The target is the polyisoprenoid-binding protein YceI from Actinomycetes, possibly a single domain of it.

Target sequence: MTSTAPAVLAEGRWTADLARSTATFTVGNLGKTVTGTVPVLDGTVDVDAQGLPCAVRGTLDLGAVDTGNRRRDKDLRKPKLLDLDQHPVMTFVADEVITGADGWSVTGKLTARGTTIGLTGHVTSSTVDGAVTLTARTSLDRRALGVRAPRFMIGHTVDITVVATIQLGA

Starting nanobody, numbered sequentially along the chain: QVQLVESGGALVQPGGSLRLSCAASGFTGSLLYIRWYRQAPGKEREWVAGMVSRVGRISYEDSVKGRFTISRDDARNTVYLQMNSLKPEDTAVYYCNVWQDRAYWGQGTQVTVSS

Co-folded model of the target and the binder:
Amino acid sequence: MTSTAPAVLAEGRWTADLARSTATFTVGNLGKTVTGTVPVLDGTVDVDAQGLPCAVRGTLDLGAVDTGNRRRDKDLRKPKLLDLDQHPVMTFVADEVITGADGWSVTGKLTARGTTIGLTGHVTSSTVDGAVTLTARTSLDRRALGVRAPRFMIGHTVDITVVATIQLGA
Amino acid sequence: QVQLVESGGALVQPGGSLRLSCAASGFTGSLLYIRWYRQAPGKEREWVAGMVSRVGRISYEDSVKGRFTISRDDARNTVYLQMNSLKPEDTAVYYCNVWQDRAYWGQGTQVTVSS
Repeated sequence: MTSTAPAVLAEGRWTADLARSTATFTVGNLGKTVTGTVPVLDGTVDVDAQGLPCAVRGTLDLGAVDTGNRRRDKDLRKPKLLDLDQHPVMTFVADEVITGADGWSVTGKLTARGTTIGLTGHVTSSTVDGAVTLTARTSLDRRALGVRAPRFMIGHTVDITVVATIQLGA
Repeated sequence: QVQLVESGGALVQPGGSLRLSCAASGFTGSLLYIRWYRQAPGKEREWVAGMVSRVGRISYEDSVKGRFTISRDDARNTVYLQMNSLKPEDTAVYYCNVWQDRAYWGQGTQVTVSS
């Protein structure tokens, strides 16, 4: 991709194709990097009359987190970790979108584990098989969400990438 | 008002089968998660099976995989847990749980597996 400006999108509400959208995260664990996936349950981007994104919403299925290790995934459900029995979703809601040289900077509120934090993500776009795909990247400190674990077992920084294929609604 | 009512719990012998039902009422819009939990005496409540309604994804705790089946009847707004090849360690109060904007719990139904 060699685009120097983000795509101008048609005005309206764009909705994520759930089958072609996913979230991936990485975090340190015992000196190694753990990678996990979290399915997307919903995603929308509202685009104004000038072709600029103005509102973003997303919902991820934390309850289906998959790190490739069944014991770890079972442990993540526990109240002191992700508390998935009470808080199975991660939501993001934003109405501050700033257009930059190669994409957008999206600032909003992320809610997980019953806790809401401010978060900024950087979003780029591309066209894949005639469909618009957004790639969002951000980092967060798991402690801000109340996730407790010794640092030597689980690192503090969680890097998150969301890849979402979006379609304009009628 | 939102209500979840479980039924179908009973005393059954090892190797037997039982079907639990969860009738959901009072919900506006679609349920996002539909889940079954259980709690054995002296233990914490544990997740058993779940369904993500929007995408139809079904999952099971390892100890029940292959023996338990979650399903639903949208017309009756009812969720089922078919439990086959029951073992004494399956003895517990079984709870229906749904999540839409927060977690909602039923009052539970007792399943006892004993000779």

All structures and binding effects here are computed predictions, not experimental measurements.

## Variant 1

Problem: With the starting nanobody as the baseline, what do L32→Y in CDR1 and W99→H and A103→N in CDR3 do?

Solution: Predicted binding is greatly reduced, and the model cannot place the binder reliably. In the baseline, L32 rests against target L41, W99 covers target P88 and V89, and A103 grazes target D85 and Q86. Smaller, more polar histidine may cover the nonpolar P88–V89 patch poorly, though any of the swaps could be responsible.

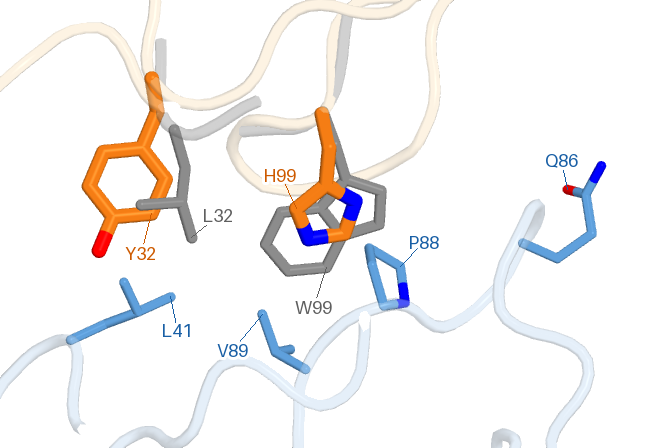
W99→H and L32→Y, overlaid on the baseline pose near target L41, P88 and V89, with old side chains gray, new ones orange and target residues blue. In every panel, a dashed line is a polar contact in that particular model; the discussion ignores those that don't recur across predictions.

## Variant 2

Problem: How does the baseline respond to V52→T and R57→Y in CDR2, plus Q100→D in CDR3?

Solution: The variant underperforms badly in silico, with no dependable pose. Binder R57 lies against target P39 and forms a salt bridge with target D61, which neutral tyrosine cannot replace. V52 only brushes target L41 and D61, and Q100 has no stable contact, so the lost charge pair is a plausible cause.

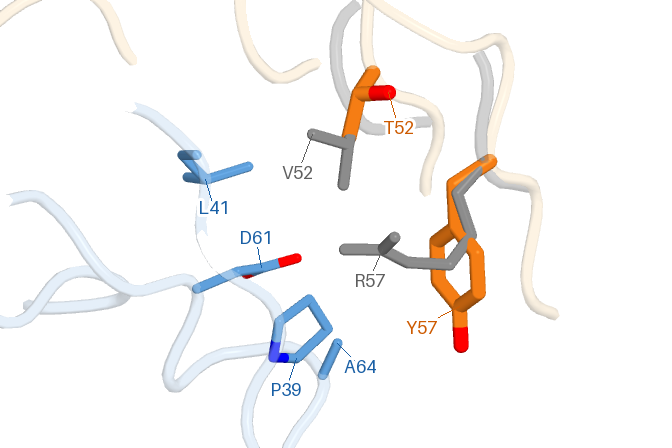
R57→Y and V52→T, overlaid on the baseline pose near target P39, L41 and D61.

## Variant 3

Problem: What follows from L32→E and Y33→A in CDR1, with R54→Y in CDR2?

Solution: This is a far poorer predicted binder, and its placement is uncertain. Binder Y33 touches target L41, D61, P88 and V89, hydrogen bonding to D61 and the P88 backbone. Alanine is too short to do this. The other swaps put a charge beside nonpolar target L41 and remove the salt bridge from R54 to target D42.

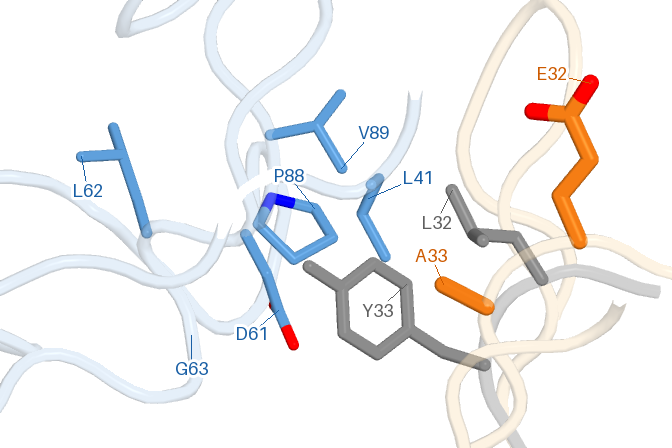
Y33→A and L32→E beside target L41, D61, P88 and V89.

## Variant 4

Problem: Do V52→T and G56→S in CDR2, together with W99→Y in CDR3, help or hurt?

Solution: They are expected to hurt severely, and no trustworthy pose emerges. The old contacts explain little: V52 is peripheral, G56 has no lasting contact, and tyrosine keeps an aromatic ring for target P88 and V89. A change in CDR2 shape is possible, since glycine permits backbone angles that serine disfavors.

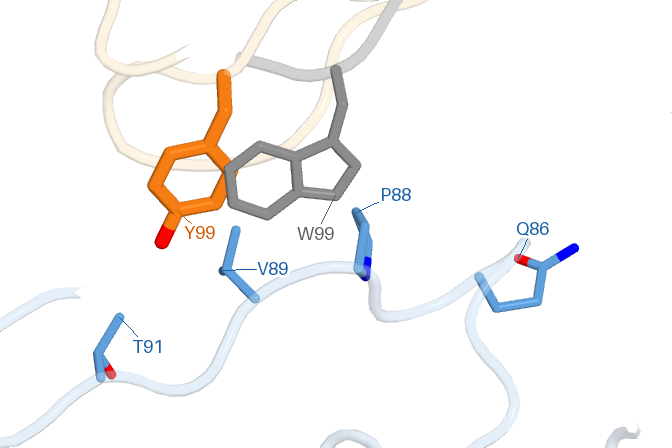
W99→Y beside target Q86, P88 and V89.

## Variant 5

Problem: What happens with Y33→K in CDR1 and V55→L in CDR2?

Solution: Predicted binding falls sharply, leaving no well-defined complex. Lysine could in principle pair with target D61, but it trades a ring for a charged tip near nonpolar L41, P88 and V89. That seems a likelier cause than enlarging binder V55, which just skims target L18.

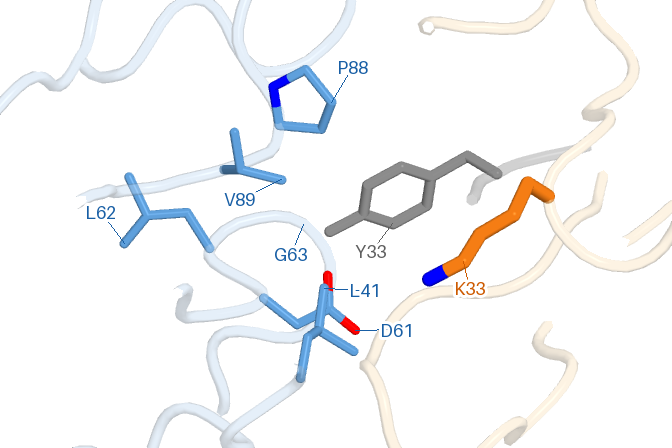
Y33→K, overlaid on the baseline pose near target L41, D61, P88 and V89.

## Variant 6

Problem: How do L32→F and R35→F in CDR1, with R57→I in CDR2, compare with the baseline?

Solution: The combination is a much poorer predicted binder and has no settled pose. Binder R35 hydrogen bonds to the backbone of target L84 and D85, which a phenylalanine side chain cannot do. Isoleucine gives up the R57 salt bridge to target D61, while F32 adds bulk beside target L41. Extra hydrophobicity apparently does not compensate.

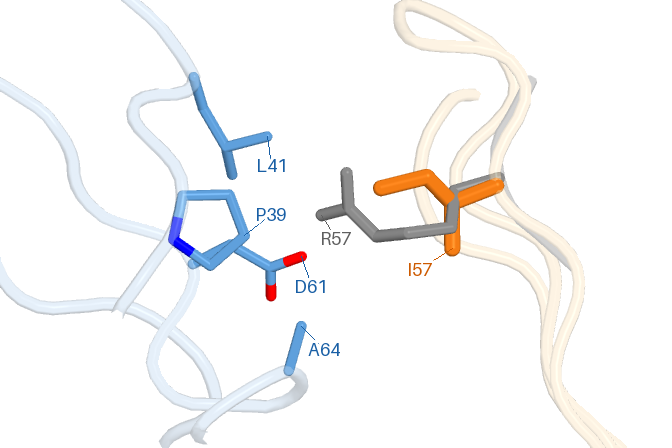
R57→I, overlaid on the baseline pose near target P39, L41 and D61.

## Variant 7

Problem: What is the effect of pairing Y33→K in CDR1 with R54→F in CDR2?

Solution: Predicted binding is heavily reduced, with no credible docking. Binder R54 leans on target L18, hydrogen bonds to the L41 backbone and pairs with D42. Phenylalanine could preserve only the nonpolar contact. Lysine at 33 also appears in variant 5, so suspicion falls on both swaps.

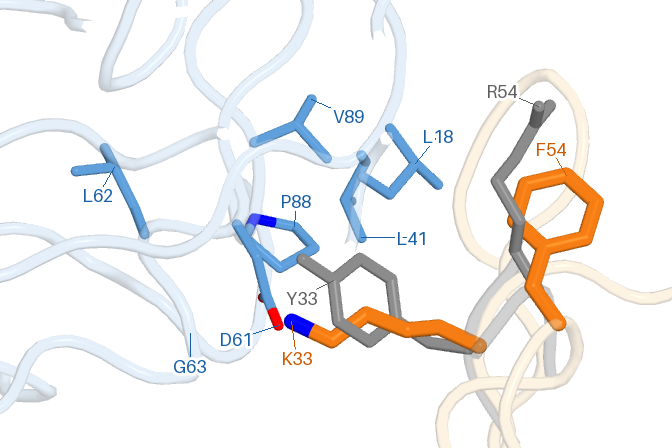
Y33→K and R54→F, overlaid on the baseline pose near target L18, L41, D61 and P88.

## Variant 8

Problem: How does the design fare with I34→Y in CDR1 and R54→K in CDR2?

Solution: Predicted binding is improved, and this becomes the baseline. K54 keeps the salt bridge to target D42 and the hydrogen bond to the L41 backbone but loses contact with L18, suggesting that charge matters more than packing here. Neither I34 nor Y34 steadily touches the target. The contacts do not explain the gain, and neither swap can be credited alone.

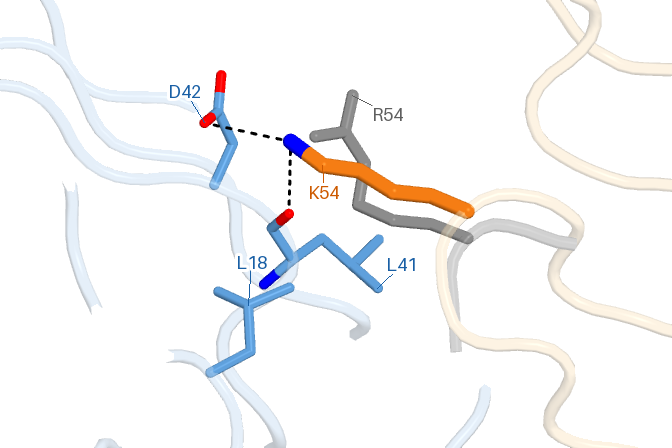
R54→K beside target L18, L41 and D42.

## Variant 9

Problem: What do L32→E and Y33→D in CDR1, plus R57→N in CDR2, do to this baseline?

Solution: They are expected to hurt greatly, and the pose is unresolved. Target D61 loses both its hydrogen bond from binder Y33 and its salt bridge with R57. The new acidic side chains would sit near D61 and nonpolar L41, so repulsion and the cost of burying charge probably contribute.

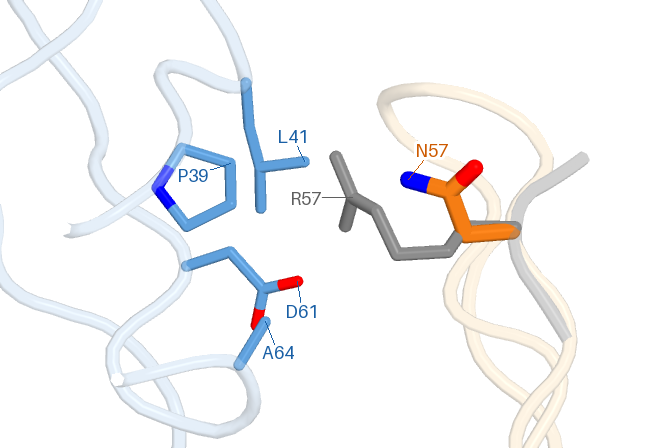
R57→N, overlaid on the baseline pose near target P39, L41 and D61.

## Variant 10

Problem: What if the arginines change to neutral polar residues, R35→N in CDR1 and R57→T in CDR2?

Solution: The variant strongly underperforms in silico and cannot be positioned with confidence. Removing binder R35 should ease repulsion from nearby target R77, but asparagine may be too short to reach the L84 and D85 backbone. Threonine cannot form a salt bridge with target D61.

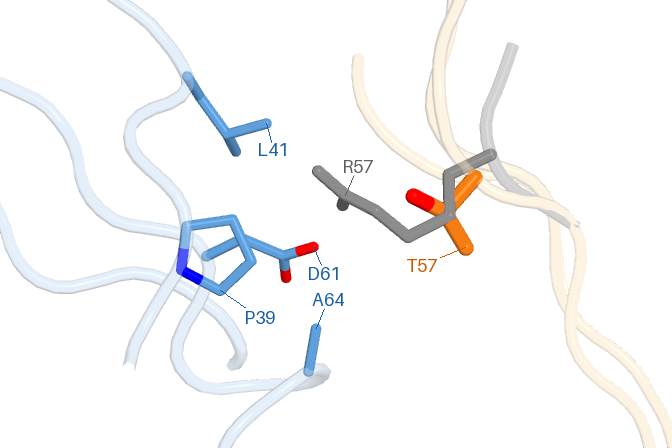
R57→T, overlaid on the baseline pose near target P39, L41 and D61.

## Variant 11

Problem: What comes of L32→M and Y33→M in CDR1, with W99→Y in CDR3?

Solution: This is a better predicted binder, and all three swaps are carried forward. M32 only lightly touches target L41 and V89. M33 keeps contact with P88 but gives up tyrosine's hydrogen bonds, while Y99 still covers P88 and V89. Binder R35 now also meets P88, and A103 settles against target Q86. Flexible methionines and a smaller ring may let this loop of the target fit more closely. W99→Y also appears in variant 4, so its partners evidently matter.

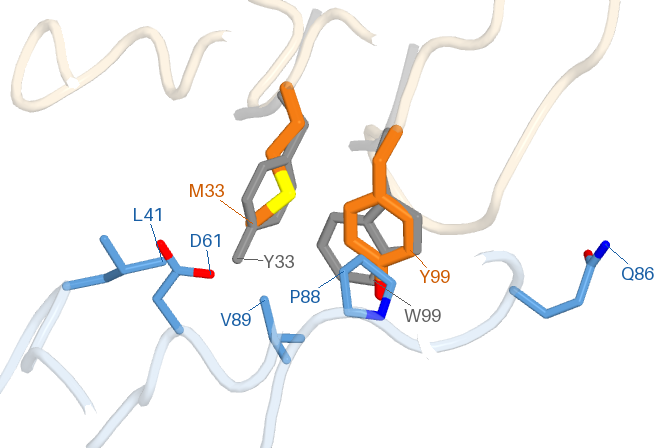
Y33→M and W99→Y beside target D61, Q86, P88 and V89.

## Variant 12

Problem: What results from reverting M33→Y in CDR1 and Y99→W in CDR3 while adding A103→N in CDR3?

Solution: Predicted binding is essentially unchanged, so the baseline stays. Y33 regains its hydrogen bond to target D61. W99 bonds to the Q86 backbone, N103 bonds to Q86 and the D85 backbone, and binder L31 reaches target L41. However, R35 leaves target P88, and framework Y37 loses a hydrogen bond to target R77. Gains and losses may cancel.

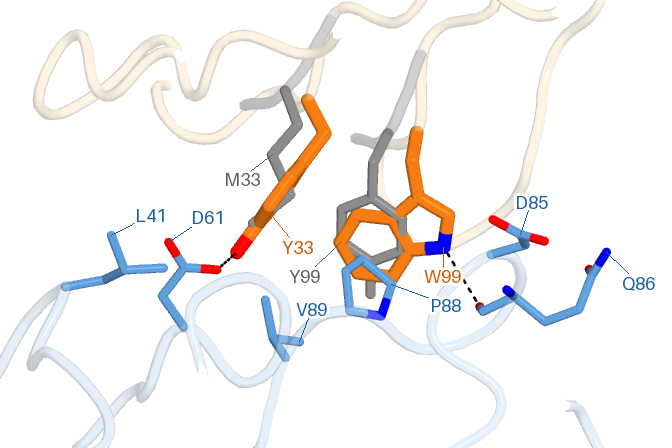
M33→Y and Y99→W beside target D61, Q86, P88 and V89.

## Variant 13

Problem: How do the reversions M33→Y and Y99→W fare alongside R57→Y in CDR2?

Solution: Predicted binding drops steeply, and no reliable complex forms in the model. Both reversions are tolerated in variant 12, which points toward the loss of binder R57 and its salt bridge to target D61. The comparison is imperfect because that variant also carries N103.

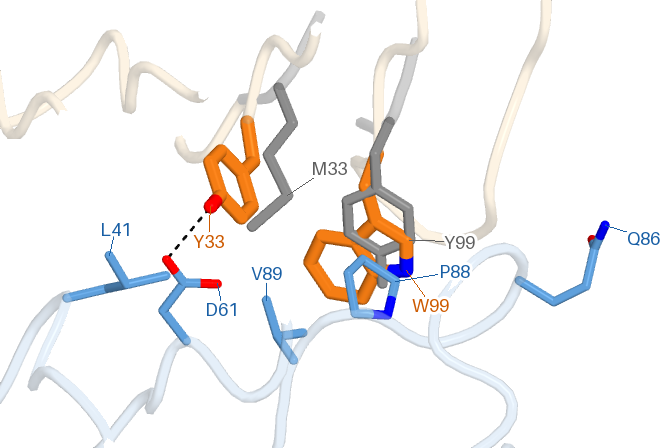
M33→Y and Y99→W beside target L41, D61, P88 and V89.

## Variant 14

Problem: What if M33→Y and Y99→W are instead joined by V52→T in CDR2?

Solution: The result is a far poorer predicted binder with an undetermined pose. Binder V52 hardly meets target L41 and D61, so lost contacts explain little. Yet T52 also features in variants 2 and 4, hinting that valine supports the loop or suits its surroundings better than a hydroxyl does.

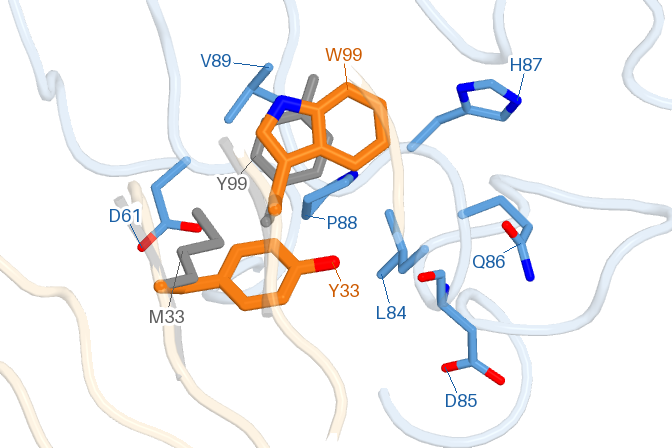
Y99→W and M33→Y, overlaid on the baseline pose near target D61, Q86, P88 and V89.

## Variant 15

Problem: What do K54→F and R57→K in CDR2, with Y99→S in CDR3, bring?

Solution: They are expected to hurt badly, with no convincing placement. Phenylalanine removes the salt bridge to target D42, and serine offers little cover for target P88 and V89. K57 keeps a positive charge for target D61, but these other changes obscure whether it can stand in for arginine.

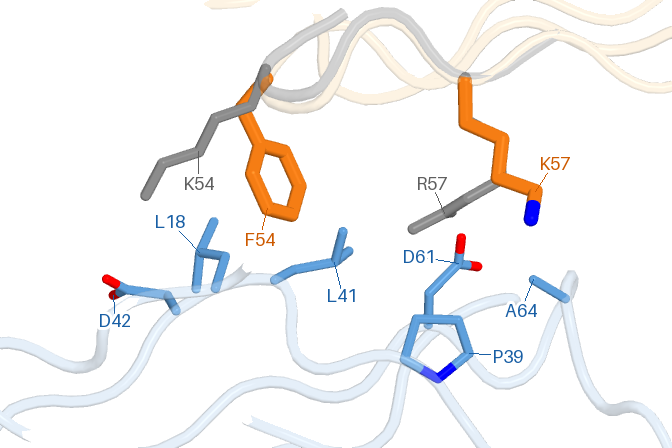
R57→K and K54→F, overlaid on the baseline pose near target P39, D42 and D61.

## Variant 16

Problem: How does the baseline take R35→M in CDR1, with V52→A and R57→L in CDR2?

Solution: Predicted binding is much reduced, and the pose is unreliable. Methionine and leucine might preserve packing against target P88 and P39, but cannot supply the arginines' bonds to the L84 and D85 backbone or to D61. Alanine may also leave a gap at binder position 52.

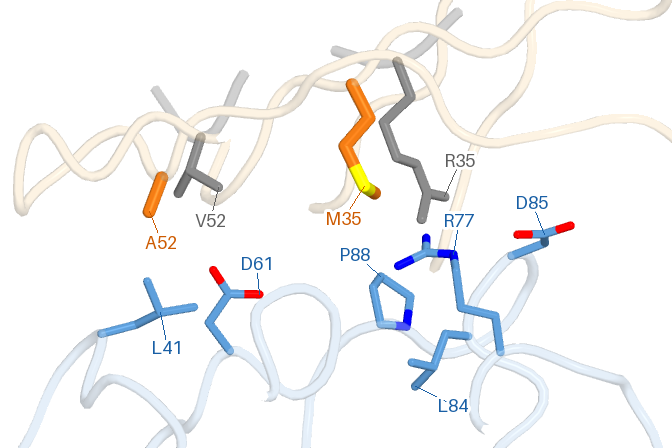
R35→M and V52→A beside target L41, D61, L84, D85 and P88.

## Variant 17

Problem: What is the effect of R35→T in CDR1, V52→G in CDR2 and N97→S in CDR3?

Solution: The variant underperforms by a wide margin in silico, without a clear pose. Binder R57 remains, so keeping it is not enough. Threonine probably cannot match the reach of R35 to target L84, D85 and P88. Glycine may loosen CDR2, while N97 has only a faint contact with target D85 to lose.

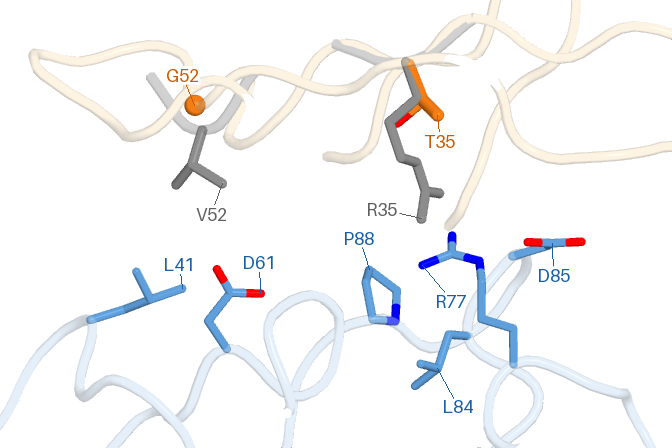
R35→T and V52→G, overlaid on the baseline pose near target D61, L84, D85 and P88.

## What the predictions favor

The best design is variant 11, carrying L32→M, Y33→M, I34→Y, R54→K and W99→Y. It is a far better predicted binder than the start, although confidence in its interface is moderate.

Final sequence: QVQLVESGGALVQPGGSLRLSCAASGFTGSLMMYRWYRQAPGKEREWVAGMVSKVGRISYEDSVKGRFTISRDDARNTVYLQMNSLKPEDTAVYYCNVYQDRAYWGQGTQVTVSS

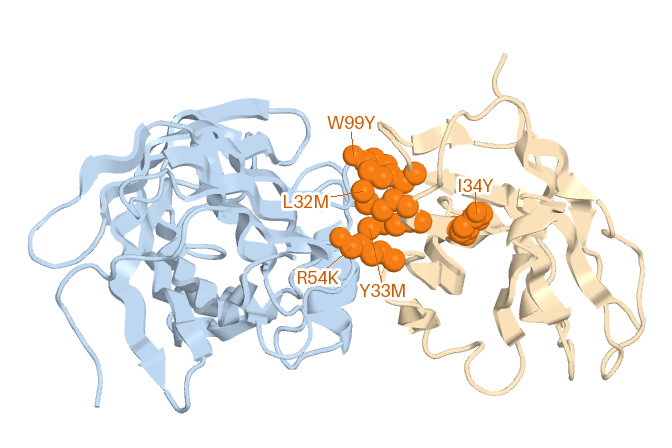
The whole final complex, with the target pale blue, the binder pale orange and side chains that differ from the start as orange spheres.

The predictions favor positive charges in CDR2: lysine or arginine at binder position 54 for target D42, and arginine at 57 for D61. They also favor R35 reaching the target's L84 and D85 backbone, despite nearby R77. Around target P88 and V89, they favor sizeable uncharged side chains: methionine or tyrosine at 33, and tyrosine or tryptophan at 99, with methionine or leucine at 32 near L41.

The binder's framework, never varied here, also contributes modelled contacts. Y37 bonds to target R77 and D85, W47 lies against R77, and W105 against D85. E61 and D62 pair with target K74 and R70, respectively.

The predictions argue against charges at 32 or 33, aromatic rings at 54, very small residues at 33 or 99, and replacing R35, V52 or R57. Since every variant combines swaps, these preferences are inferred from patterns rather than isolated effects.